Designing a minibinder against TraM

The target is the Rhizobium transcriptional repressor TraM: MVDKNANARISDSKTVLRPVLGLVEGLDPSQLRDVTIDAILKHRALRDEASASHLHLQDVLSAQARPEEVRFAERGYIGTMIALHAHQTALSTLLDALGYIPEVPPQQLSN

The starting binder is an 83-residue miniprotein: QNVSKEQLDKFIKILEKTFPKAAEELKKETDYSPEELRELMFDLLNLEARESGKSEDQVELAYLLFANRLGIDGTKYYPFNFQ

The site combines a helical face of the target, with hydrophobic I40, L91 and L95 and charged R44, R47 and D96, and a loop running through Y100, I101 and V104. The binder covers it mainly with helix 4, helped by helix 1 and a late loop.

All structures and outcomes here come from computational prediction, not measurement. Each trial changes the baseline, meaning the best binder so far.

1. Q7K+K17R+R69K. Binder Q7 grazes target K14, K17 rests on target Y100, and R69 pairs with target D96 while lying near the like charge of K14. Predicted binding is preserved, and the baseline stands. The pose shifts and K7 has no steady partner, but R17 and K69 keep the Y100 contact and the salt bridge, which may explain the tie.

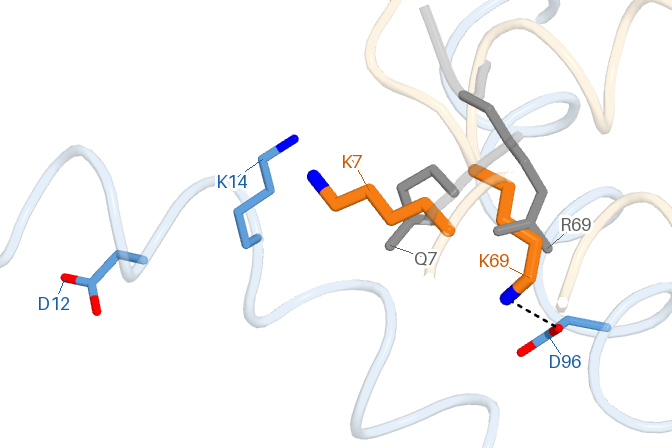
R69K and Q7K with target D12, K14 and D96; old side chains are gray, new ones orange and target residues blue. Dashes in these pictures mark polar contacts in a single prediction; a bond that most other predictions lack is treated as absent in the text.

2. Q7K+L61A+L64I. Binder Q7 skims target K14, L61 contacts target I40, L91, L95 and I101, and L64 meets target Q88 and L91. Against the baseline, this variant wins on predicted affinity and replaces it. K7 grazes target D12, A61 keeps only I40, and I64 meets target H43 and Q88. Less bulk may let helix 4 settle differently, since the pose shifts, though no single change can take the credit.

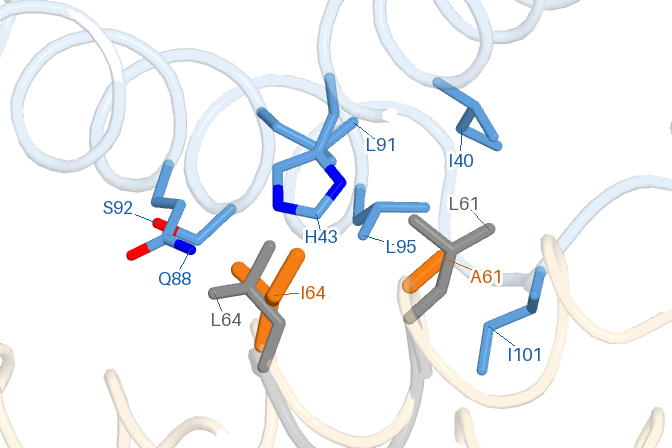
L61A and L64I with target I40, H43, Q88, L91, L95 and I101.

3. Q58M. Binder Q58 lies along target I101, P102 and E103, hydrogen bonding to the P102 backbone. Introducing methionine raises predicted affinity, and the change is kept. M58 rests on target E103 and V104, while binder K54 gains a salt bridge to E103 and binder S55 a hydrogen bond to the V104 backbone. A flexible, nonpolar side chain seems to suit this loop.

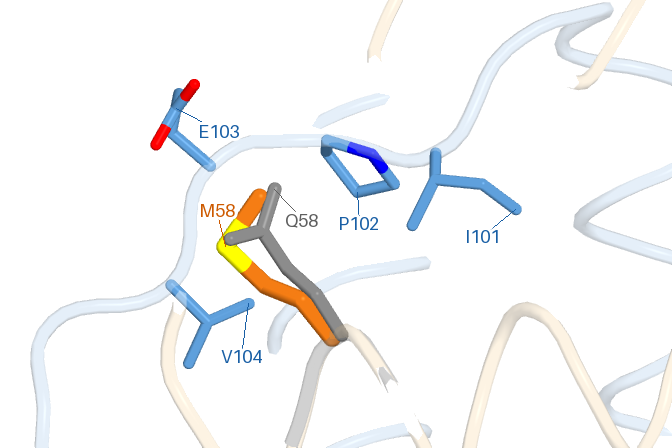
Q58M with target I101, P102, E103 and V104.

4. T18V+A61E+R69I. Binder T18 hydrogen bonds to the backbone of target I101, A61 touches target I40, and R69 pairs with target D96. Predicted binding is severely impaired, and the changes are dropped. The complex cannot be modelled reliably. Removing polar partners and placing a charge beside hydrophobic I40 could each contribute.

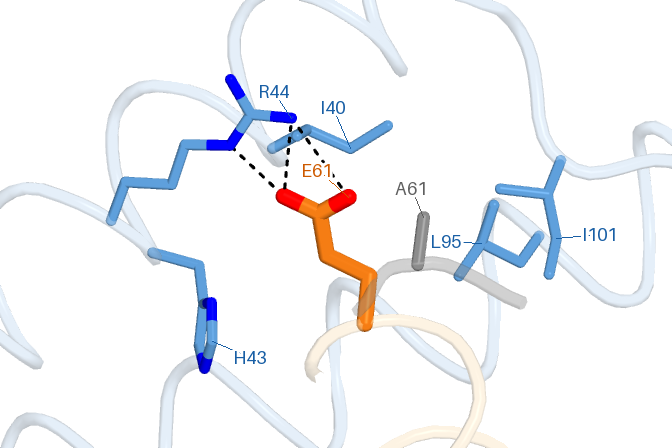
A61E with target I40, H43, R44, L95 and I101.

5. S55M+A61M+I64Q. Binder S55 bonds to the backbone of target V104, A61 sits against target I40, and I64 against target H43 and Q88. The variant loses heavily to the baseline on predicted affinity. Its placement is uncertain, so we can only suspect crowding at 61, added polarity at 64 or loss of the serine hydroxyl.

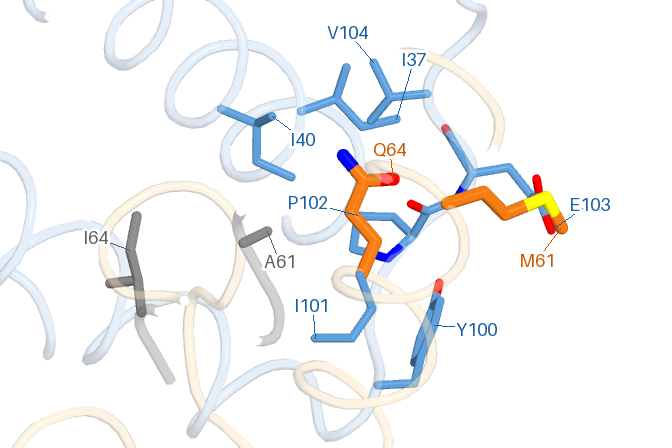
A61M and I64Q, laid onto the earlier design's pose, with target I37, I40, Y100 and I101.

6. I64V. Binder I64 contacts target H43 and Q88. Introducing valine keeps predicted affinity about level, so isoleucine stays. V64 retains those partners, adds target L91 and makes a backbone hydrogen bond to target S92. Either branched hydrophobic residue apparently fits.

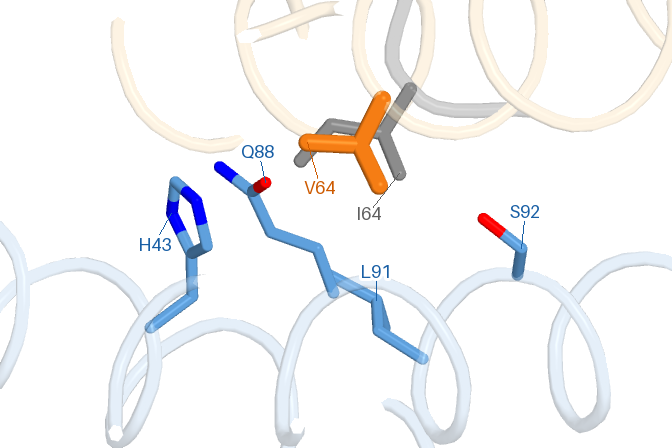
I64V with target H43, Q88, L91 and S92.

7. D57Y+I64Y+R69H. Binder D57 pairs with target R44 and touches target I40 and V104. I64 meets target H43 and Q88, and R69 pairs with target D96. Modelled binding is impaired, and the baseline holds. Y57 adds target L41, Y64 keeps the old partners, and H69 hydrogen bonds to D96. Giving up the salt bridges at 57 and 69 may be the cost, even though binder E56 and E60 now pair with R44.

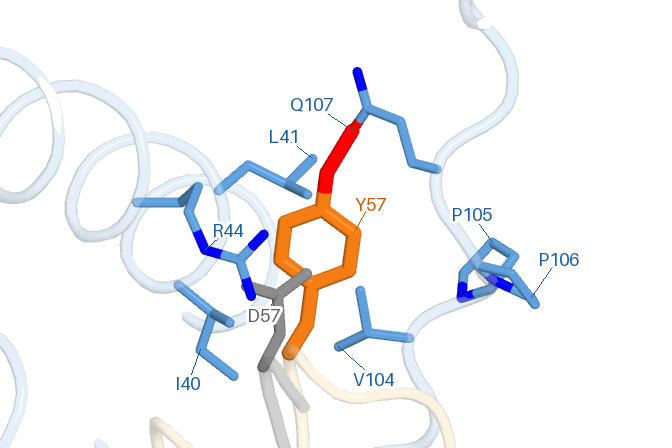
D57Y with target I40, L41, R44 and V104.

8. K54D+D57T+E60R. Binder K54, D57 and E60 form salt bridges with target E103, R44 and R47 respectively, and E60 also bonds to target H43. The variant loses badly on predicted affinity and is discarded. No dependable binding arrangement emerges. The likely cause is electrostatic, as each change removes or reverses a complementary charge.

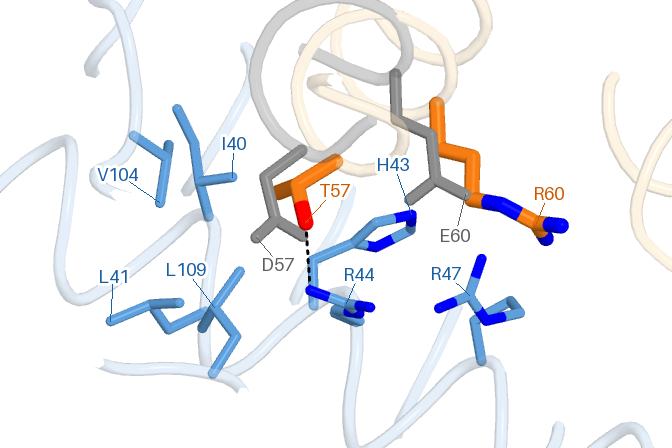
D57T and E60R with target I40, H43, R44 and R47.

9. E60K+A62M+F82I. Binder E60 engages target H43 and R47, A62 touches target I101, and F82 lies on target H54, Y77 and M81. Introducing these changes sharply lowers predicted affinity, so none is kept. M62 stays on I101 and I82 meets target A50 and H54, but K60 puts a positive charge beside R47. Repulsion is a plausible cause, and helix 1 also loses its grip on target Y100.

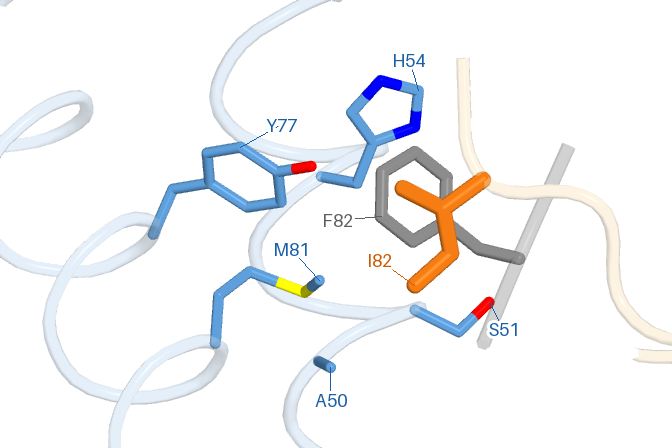
F82I with target A50, H54, Y77 and M81.

10. N68Y+L70I+F82L. Binder N68 hydrogen bonds to target S92 and the T15 backbone, L70 brushes target S13, and F82 covers target H54, Y77 and M81. Computed binding is preserved, leaving the baseline unchanged. Y68 bonds to target H85 and Q88, I70 has no lasting contact, and L82 retains only H54. Gains and losses may cancel.

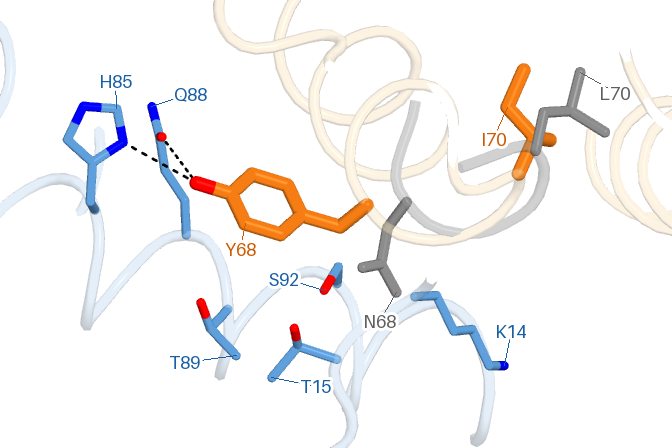
N68Y and L70I with target T15, H85, Q88, T89 and S92.

11. R69K+L70A+Y77W. Binder R69 pairs with target D96, L70 brushes target S13, and binder Y77 has no steady partner. The variant falls far behind on predicted affinity and is set aside. The pose shifts, K69 merely grazes target G99, and helix 1 leaves target Y100. Neither A70 nor W77 holds the target. Since trial 1 tolerates K69, these two may disturb the binder's own packing.

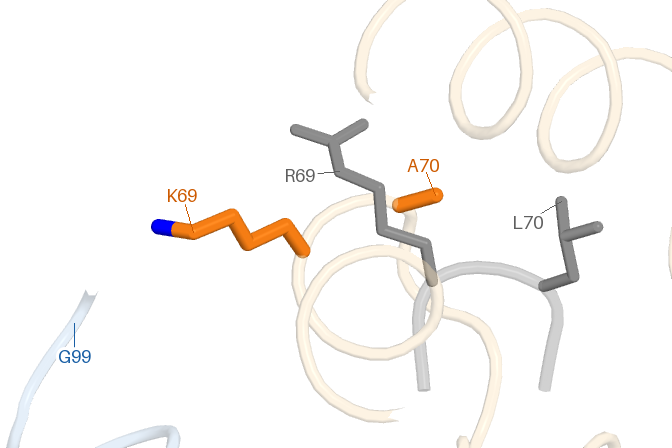
R69K and L70A with target G99, the old binder laid onto the new pose.

12. F19W. Binder F19 only skims target I101. Introducing tryptophan lowers predicted affinity, so phenylalanine stays. W19 packs against I101, but binder T18 and A62 stop doing so. The larger ring seems to displace useful neighbours.

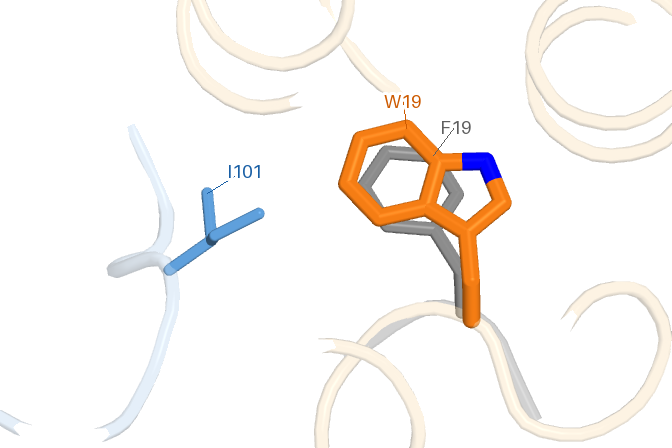
F19W with target I101.

13. R69K+G74L. Binder R69 pairs with target D96 near the like-charged target K14, while G74 has no steady contact. Predicted binding is improved, and this becomes the baseline. K69 keeps the salt bridge without the close approach to K14, and L74 rests on target Q88. Binder T75, Y78 and P79 gain contacts too. The earlier R69K variants bring no gain, so leucine anchoring this loop is a reasonable, though untested, explanation.

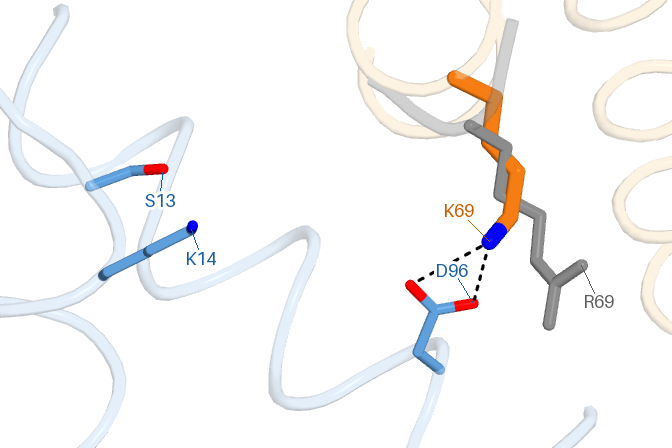
R69K with target S13, K14 and D96.

14. L70F. Binder L70 now has no steady target partner. The variant ties with the baseline on predicted affinity and is not adopted. F70 only brushes target S13, probably too lightly to matter.

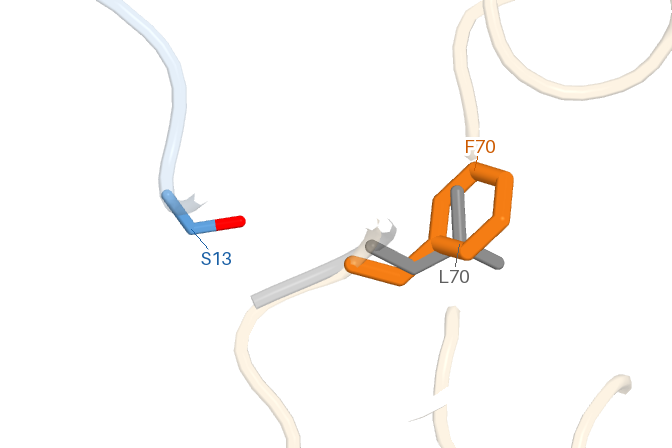
L70F with target S13, the old binder laid onto the new pose.

15. K17R+T75S. Binder K17 rests on target Y100, and T75 on target H85. Introducing the pair keeps predicted affinity about the same, and the baseline stays. R17 still lies on Y100, while S75 grazes H85. Either long basic side chain seems able to cover the tyrosine ring.

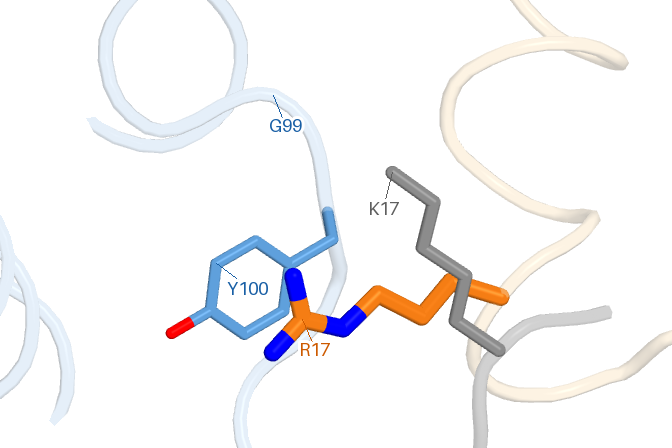
K17R with target G99 and Y100.

16. D57S+L65M+Y78Q. Binder D57 pairs with target R44 and touches target I40 and V104. L65 contacts target S92 and L95, and Y78 contacts target H43, R47 and L84. Predicted binding is greatly impaired, and the changes are dropped. S57 retains only V104, M65 meets target L95 and D96, and Q78 loses steady contact. Losing both the salt bridge and the aromatic packing probably matters.

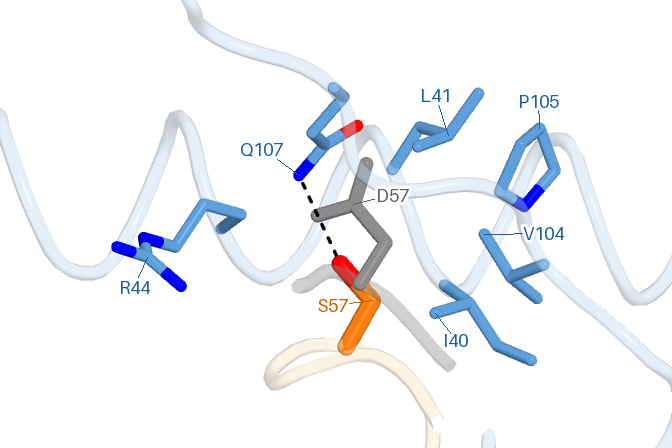
D57S with target I40, R44 and V104.

The best design comes from trial 13 and carries Q7K+Q58M+L61A+L64I+R69K+G74L. Its interface is modelled with confidence, and its predicted binding is far better than the start's.

Its sequence is: QNVSKEKLDKFIKILEKTFPKAAEELKKETDYSPEELRELMFDLLNLEARESGKSEDMVEAAYILFANKLGIDLTKYYPFNFQ

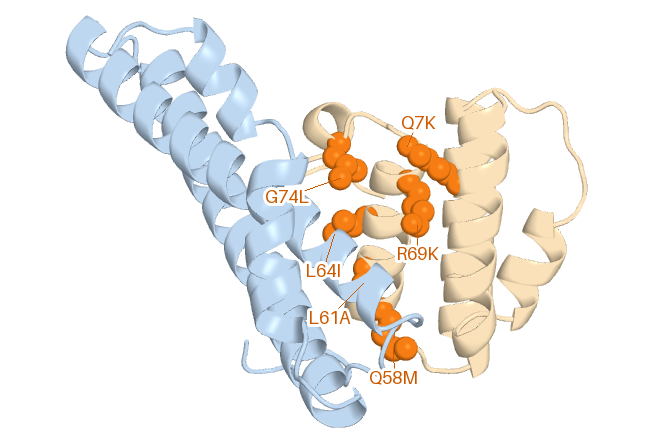
The final complex, with the target pale blue, the binder pale orange and side chains that differ from the start as orange spheres.

The predictions favor matched charges: acids at binder 57 and 60 facing target R44 and R47, and bases at 54 and 69 facing target E103 and D96. Along helix 4 they favor methionine at 58 against the target loop, alanine at 61 against target I40, isoleucine or valine at 64 against target H43 and Q88, and leucine at 65 against target L95. In the best design, binder I14, K17 and T18 hold target Y100 and I101, while binder L74 and Y78 through F80 extend the packing along the target helices.

The predictions argue against tryptophan at binder 19, a positive charge at 60, loss of the acid at 57, and glutamate or methionine at 61. Of these, only the tryptophan is tested alone, so the others are less certain.